Side-chain chemistry of a minibinder against a flavin reductase-like protein

A binder at this site must cover nonpolar side chains spread over strands, loops and a helix, while accommodating the charged residues and backbone groups among them. The target is a flavin reductase-like domain-containing protein from Pseudomonadota, and the binder has 69 residues in three helices. Every structure and effect described here is computed rather than measured.

Target sequence: MGRFAGAVNVITTEEHGAPSGLIATAVCSLSFDPPSVLVCVNKTASAHDVILRRGAFAVNLLSPTLSHVANRFQTRKGSDRFEESCWAAGKTGAPLLKGAPMALDCRLSHTYDGYSHSVLIGIVEDVRLAEGDSHNSLLWQGRRYHTPIEFVELVRRPADVRVVLDEMLF

Starting binder: SLEKEIRRAIRKYKKKKNGKRAAAILAVLLLQYYNADAAAKANGDEDLKKEDFKIIEEILEKLLKKIEQ

This is the structural model for those sequences.
């Protein structure tokens, strides 16, 4: 995790009114048909089993102005990680972060065994976007390493906008 | 040209009445841009052009506003 650069996200879910979540950088796009994302979640994270039971999770992209959210997740436990004024329930029930550059409300589609982690695929059901210019993301960088070009290219190469536009026409 | 093509696609989505799907597709594309930008910053590479982010975000914002109604 510290060897790869990536945007910082908070993965969140909810069960019986109790929110749970984790900080994650292993989040990437998967498909445009259906629009879907891939997330790696440590099997020991308290949110892991909750996501599996609920079948839903949200991906909340952090910005530098929201770094206090990441800090609270690192210094607090359980539902105390969720300052009530910062979150609102999405359509799946998953907490969506107010002011996040982007929040994705997802339904769990597939789960794959990834050793210490589960690989979760979510279909994007709803989207929230902060108003204004919020395209900056919070960068997590523990130690700086050069990643293998093939792996980095898979993460760095944006989809051809033309392909995205064609799929919108379906 | 990119802006023109995106605006053309938006006008056509009204014909299909599939705004939620279009918004989700744009969000997945935007996620790719956020991740690529984070990697570029971490490696000391040049930032991705802010114009691409702005165009995609503006179109997505307009779609989301229509869906909320």
């Amino acid at each position: 995790m510290g060897r790869f650069a990536g945007a910082v996200n908070v993965i969140t879910t909810e069960e019986h009114g109790a929110p749970s979540g984790l900080i994650a950088t292993a989040v990437c796009s998967l498909s445009f048909d259906p629009p879907s994302v891939l997330v790696c979640v440590n099997k020991t994270a308290s949110a892991h089993d909750v996501i599996l039971r609920r079948g839903a999770f949200a991906v909340n992209l952090l910005s530098p102005t929201l770094s206090h959210v990441a800090n609270r997740f690192q210094t607090r436990k359980g539902s105390d990680r969720f300052e009530e004024s910062c979150w609102a329930a999405g359509k799946t029930g998953a907490p969506l972060l107010k002011g996040a550059p982007m929040a994705l409300d997802c339904r769990l589609s597939h789960t794959y065994d990834g050793y210490s982690h589960s690989v979760l695929i979510g279909i994007v059901e709803d989207v929230r976007l902060a108003e204004g210019d919020s395209h900056n993301s919070l960068l997590w960088q523990g130690r700086r390493y050069h990643t293998p070009i093939e792996f980095v290219e898979l993460v760095r190469r944006p989809a051809d906008v033309r392909v995205v536009l064609d799929e919108m026409l379906f | 040209s990119l802006e023109k093509e995106i605006r053309r696609a938006i006008r056509k989505y009204k014909k299909k009445k599939n705004g939620k799907r279009a918004a989700a597709i744009l969000a997945v594309l935007l996620l790719q841009y956020y991740n690529a930008d984070a990697a570029a910053k971490a490696n000391g590479d040049e930032d991705l052009k802010k114009e691409d982010f702005k165009i995609i975000e503006e179109i997505l914002e307009k779609l989301l506003k229509k869906i909320e109604q």

Initially, binder helix 2 lies across the target's strands, with V28 against target S29, F32 and P35, and L31 against target V27, C28 and V37. Helix 1 meets the target's C-terminal helix, and helix 3 covers target V127 and L129. Each trial mutates the template, meaning the best binder so far.

The first trial, E3R with Q32E, is predicted to be beneficial, and both mutations enter the template. Position 3 has no steady contact before or after. Q32 hydrogen-bonds to target S29, whereas E32 only grazes S29 and F32 in a shifted pose. These contacts do not explain the gain.

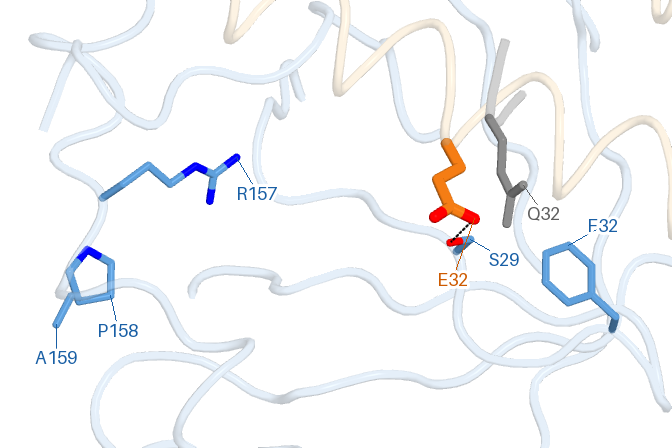
Q32E near target S29 and F32, with the old side chain gray, the new one orange and target residues blue. Here and below, any dashes link polar atoms that lie close in one sampled model; the text goes by what most predictions agree on, which may be fewer bonds.

With L2Y and L60Q, predicted affinity is lower. L2 has no stable partner in the template, while L60 rests on target L129. The variant cannot be placed reliably, so the cost of making that nonpolar contact polar is only an inference.

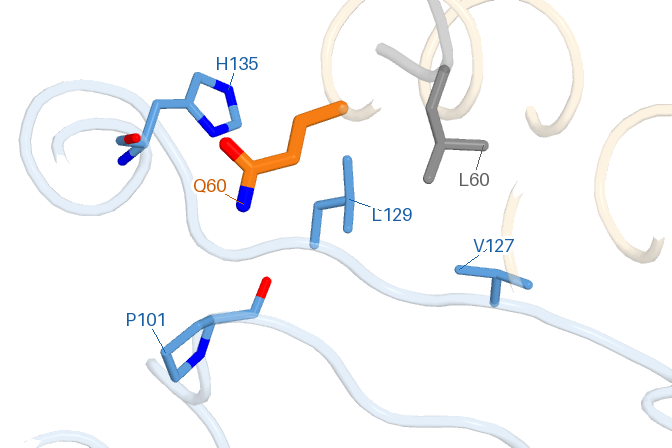
L60Q overlaid on the template pose, near target V127 and L129.

K41D with K50N is computed to be unfavorable. K41 lies against target Q141, K50 has no lasting contact, and the variant's pose is uncertain. Losing the Q141 contact or the two positive charges may be responsible.

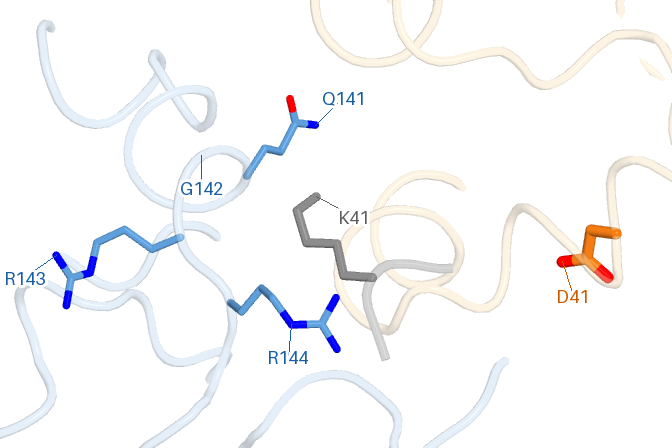
K41D overlaid on the template pose, near target Q141, R143 and R144.

L30Q with L64R is predicted to be strongly deleterious. L30 covers target M102, and L64 covers target V127 and L129. No dependable pose emerges, but burying an amide and a charge against these nonpolar groups would plausibly be costly.

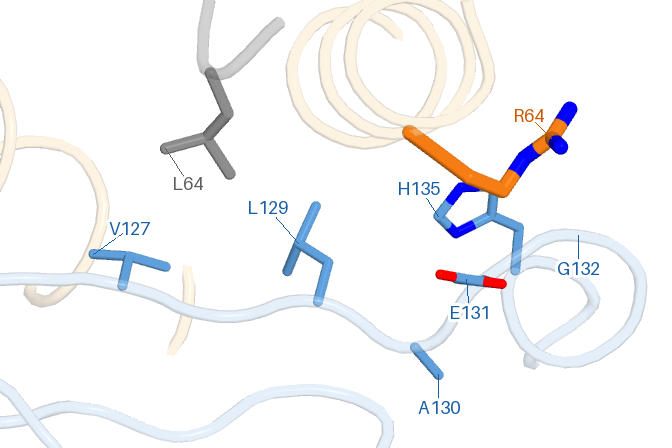
L64R overlaid on the template pose, near target V127 and L129.

The variant carrying I25A and A39R is predicted to bind far more tightly and becomes the template. A25 keeps isoleucine's contacts with target F32 and P35. Where A39 only brushes target A5, R39 hydrogen-bonds to the backbone of target R3. The pose shifts, bringing binder E5 and A9 onto F32 and binder Y13 onto P35. The smaller residue at 25 may make room for helix 1, although neither mutation is tested alone.

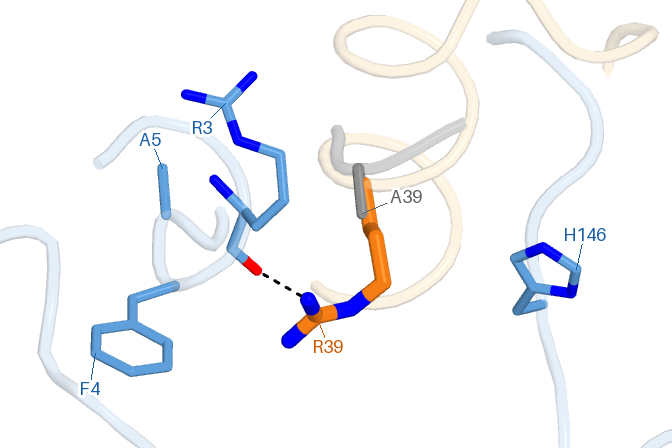
A39R near target R3, F4 and A5, with the old binder overlaid on the new pose.

Next come R39V and E58R, and predicted affinity is lower. Valine gives up the hydrogen bond to target R3 for packing against target A5, while position 58 stays unengaged. In the altered pose, binder R7 pairs with target E167 and binder I59 meets target L169, apparently without making up the loss.

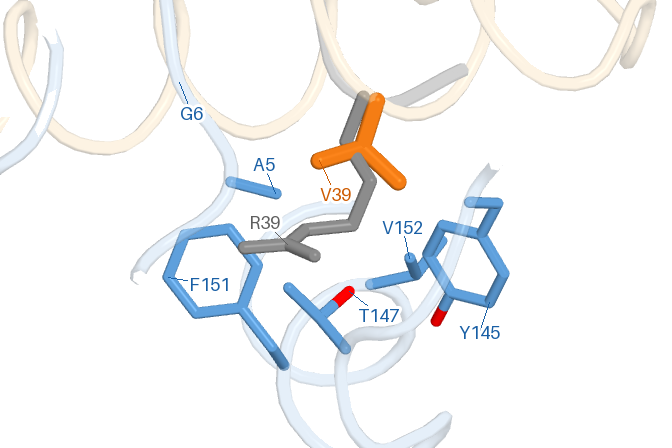
R39V near target A5, G6 and Y145, with the old binder overlaid on the new pose.

Y33W with K50E is predicted to be deleterious. Y33 sits against target F151 and K50 against target W140, but neither replacement holds a contact. As the binder moves, its Y34 leaves target M102 and its A38 leaves target A7, suggesting that helix 2 is less well seated.

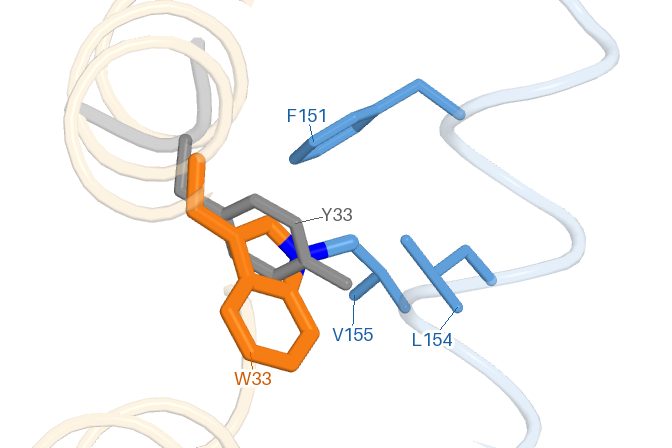
Y33W near target F151, L154 and V155.

The pair I6L and E46S is predicted to be neutral, and the template stays as it is. Leucine covers target F32 as isoleucine does. Serine loses the packing and backbone hydrogen bond that E46 makes with target R144, so that interaction seems dispensable.

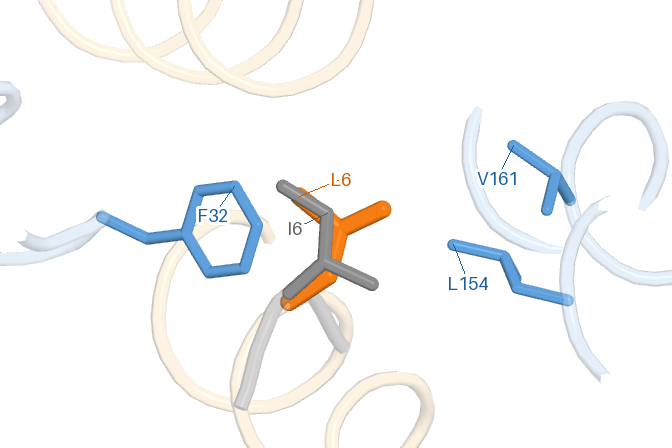
I6L near target F32, L154 and V161.

A25M with I55S is computed to be highly unfavorable. Position 25 still touches target F32 and P35, and position 55 still touches target P158. However, binder K12 and Y13 lose their packing against target D33 and P35, respectively. Methionine may crowd helix 1 away from this loop, and serine may be a poor partner for the proline ring.

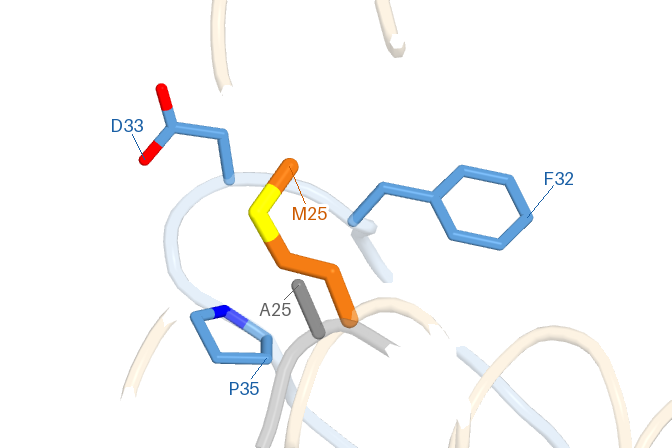
A25M near target F32, D33 and P35.

Given K12R and A42V, the binder is predicted to bind more weakly. K12 forms a salt bridge with target D33, which arginine merely skims. V42 reaches target A5 and Q141, whereas alanine hardly meets target G2. Helix 2 gains other contacts as the pose changes, but binder I6 leaves target F32 and binder Y13 releases D33 and P35. The loosened hold on this loop probably outweighs the gains.

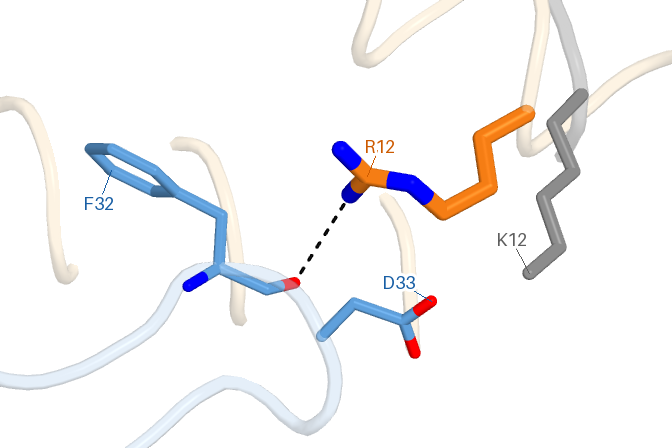
K12R near target F32 and D33.

For R7A with L29I, predicted affinity is lower. Alanine removes a marginal contact with target V164. L29 spans target F32 and L154, while isoleucine retains only F32 in a shifted pose. Branching closer to the backbone may fit this position less well.

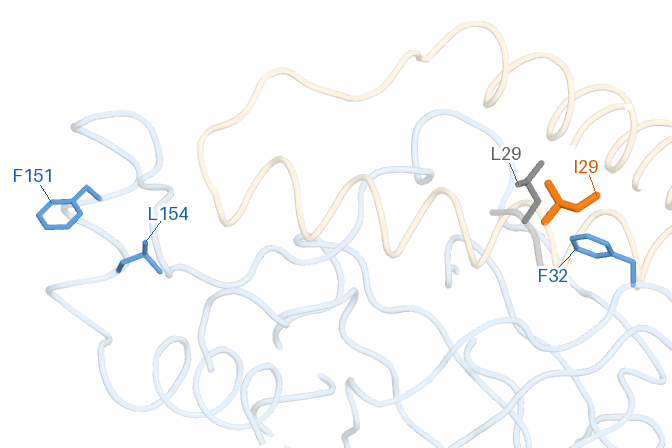
L29I near target F32, F151 and L154.

K4R with E5R is computed to be favorable, and both are carried forward. Neither arginine has a steady partner, although E5 previously lay against target F32. In the new pose, binder L2 and I6 also leave F32, and binder Y13 moves its packing from target D33 to F32. Binder I59 and K62 gain target V164 and L165, respectively. The benefit therefore appears indirect.

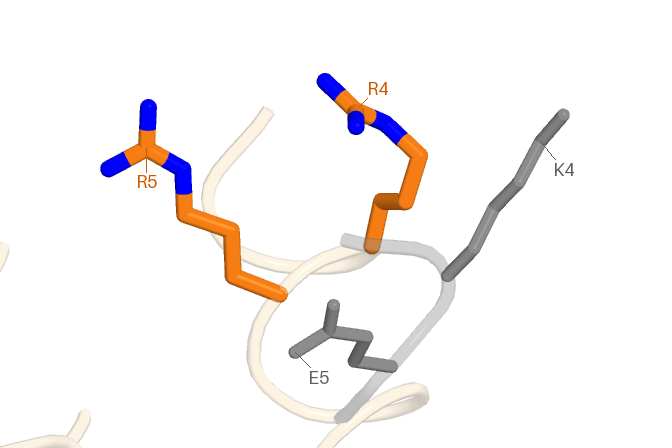
K4R and E5R, with the old binder overlaid on the new pose and no target residue near enough to draw.

A38G with K50R gives a much lower predicted affinity. A38 fits against target G6 and A7, while glycine only grazes target A5 and L139. R50 exchanges lysine's contacts with target F151 and V152 for L154 and a salt bridge to E150. Binder Y13 and E32 also lose packing on target F32 and S29. Glycine, which lacks the methyl group and tends to destabilize helices, is a plausible but unproven cause.

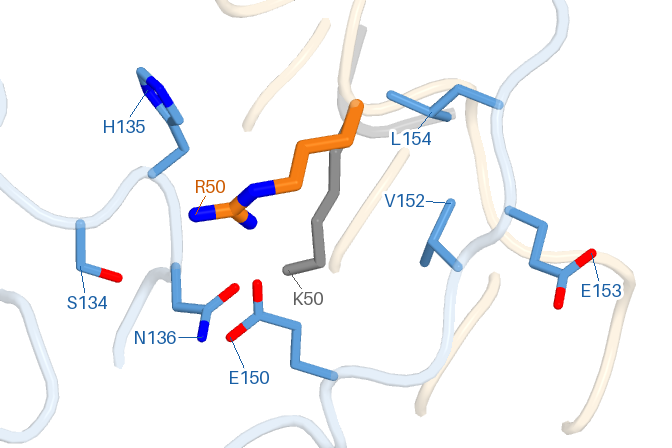
K50R near target E150, V152 and L154.

Y13E with A25Y is predicted to be strongly deleterious. Y13 packs against target F32 and P35 and hydrogen-bonds to target D33 and the F32 backbone, and glutamate keeps none of this. Y25 retains F32 but loses P35. The displaced binder gains a salt bridge from its R21 to D33, while its A9, K12 and I59 lose packing. Bulk at 25 and a negative charge near D33 could both contribute.

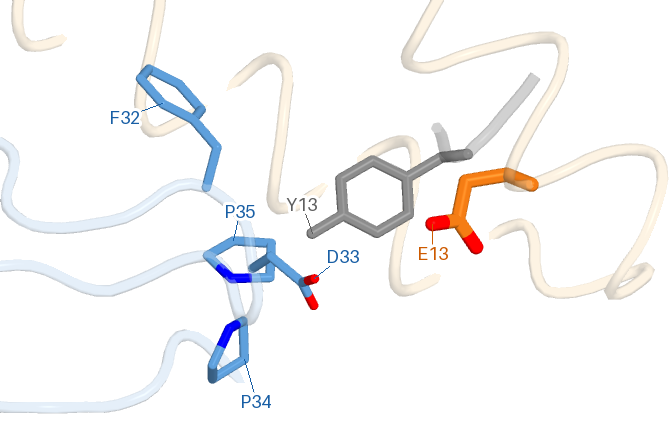
Y13E near target F32, D33, P34 and P35.

Y13R with K62R is predicted to be beneficial, and the template takes both. R13 also abandons the tyrosine's contacts, so these are evidently not essential. R62 trades packing on target L165 for a salt bridge with target D166, despite lying near target R162. Helix 1 changes partners: it loses contacts with target F32, D33 and M168, while its R3 hydrogen-bonds to target N136 and its R7 engages target L129 and the P101 backbone. This rearrangement may underlie the gain.

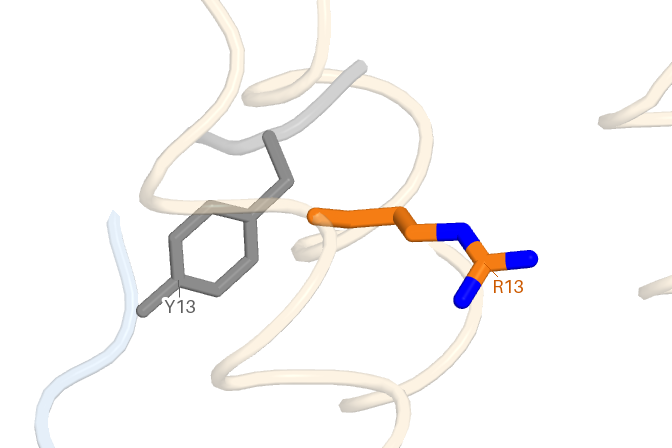
Y13R, with the old binder overlaid on the new pose and no target residue near enough to draw.

I10V with N43M leaves predicted affinity about the same and is not adopted. Valine preserves isoleucine's contact with target L129, and methionine loses only a glancing approach to target R3.

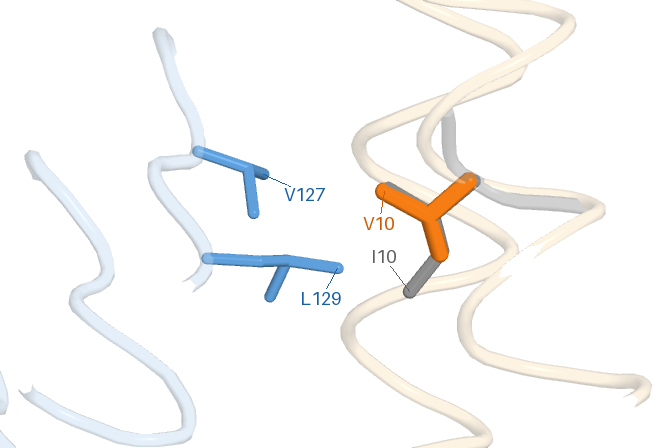
I10V near target V127 and L129.

I10V with L63M is predicted to be neutral, leaving the template unchanged. V10 again meets target L129. Methionine keeps leucine's contact with target F32 and swaps target L169 for F170, so either nonpolar residue seems to serve. Elsewhere, binder A25 gains target P35, and binder K14 approaches the like charge of target R128.

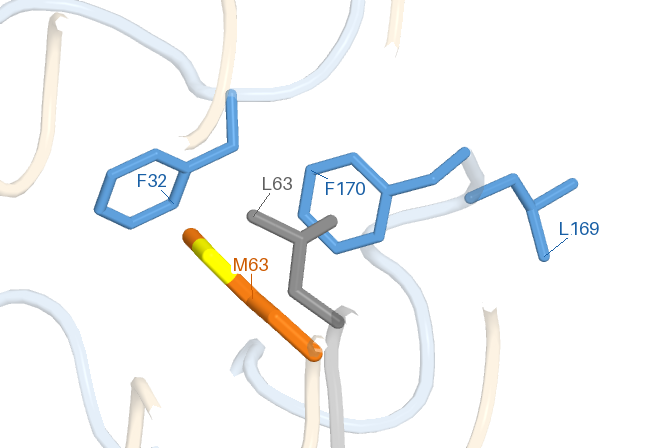
L63M near target F32, L169 and F170.

The best design overall carries E3R, K4R, E5R, Y13R, I25A, Q32E, A39R and K62R. It is predicted to bind far more tightly than the starting binder, with a confidently modelled interface.

Final binder: SLRRRIRRAIRKRKKKKNGKRAAAALAVLLLEYYNADARAKANGDEDLKKEDFKIIEEILERLLKKIEQ

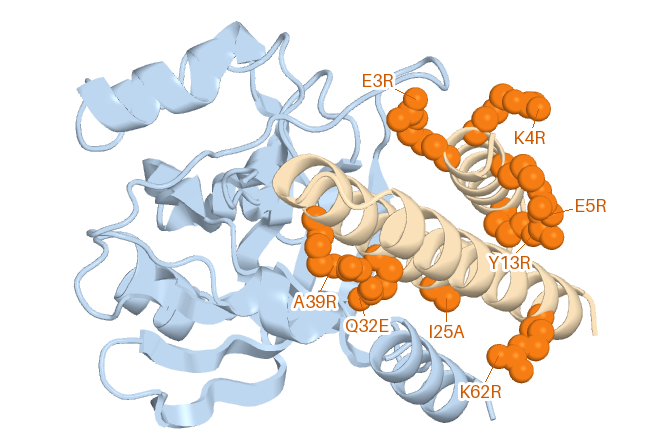
The final complex, with the target pale blue, the binder pale orange and side chains that differ from the start as orange spheres.

The predictions favor a largely nonpolar face on binder helix 2. V28 and L29 cover target F32, L30 and L31 meet target M102, and the small A38 fits against target G6 and A7. Binder E32 and N35 add hydrogen bonds to target S29 and the V27 backbone. On helix 3, nonpolar residues at 59 and 63 join target F32 to the target's C-terminal helix.

Around this core, long charged side chains are favored. Binder arginines at 3, 4, 7, 8 and 11 engage the target loop around D133, several through its backbone, while binder K14, R21, E58 and R62 pair with target D126, D33, R162 and D166, respectively. Alanine at 25 with arginine at 39 is the preferred combination, although R39 has no steady contact in the final model. Conservative nonpolar exchanges appear tolerated at binder positions 6, 10 and 63, but less so at 29.

Because mutations come in pairs, the cautions are provisional. The predictions disfavor bulk at 25, glycine at 38, and polar replacements for the binder's nonpolar residues at 30, 55, 60 and 64.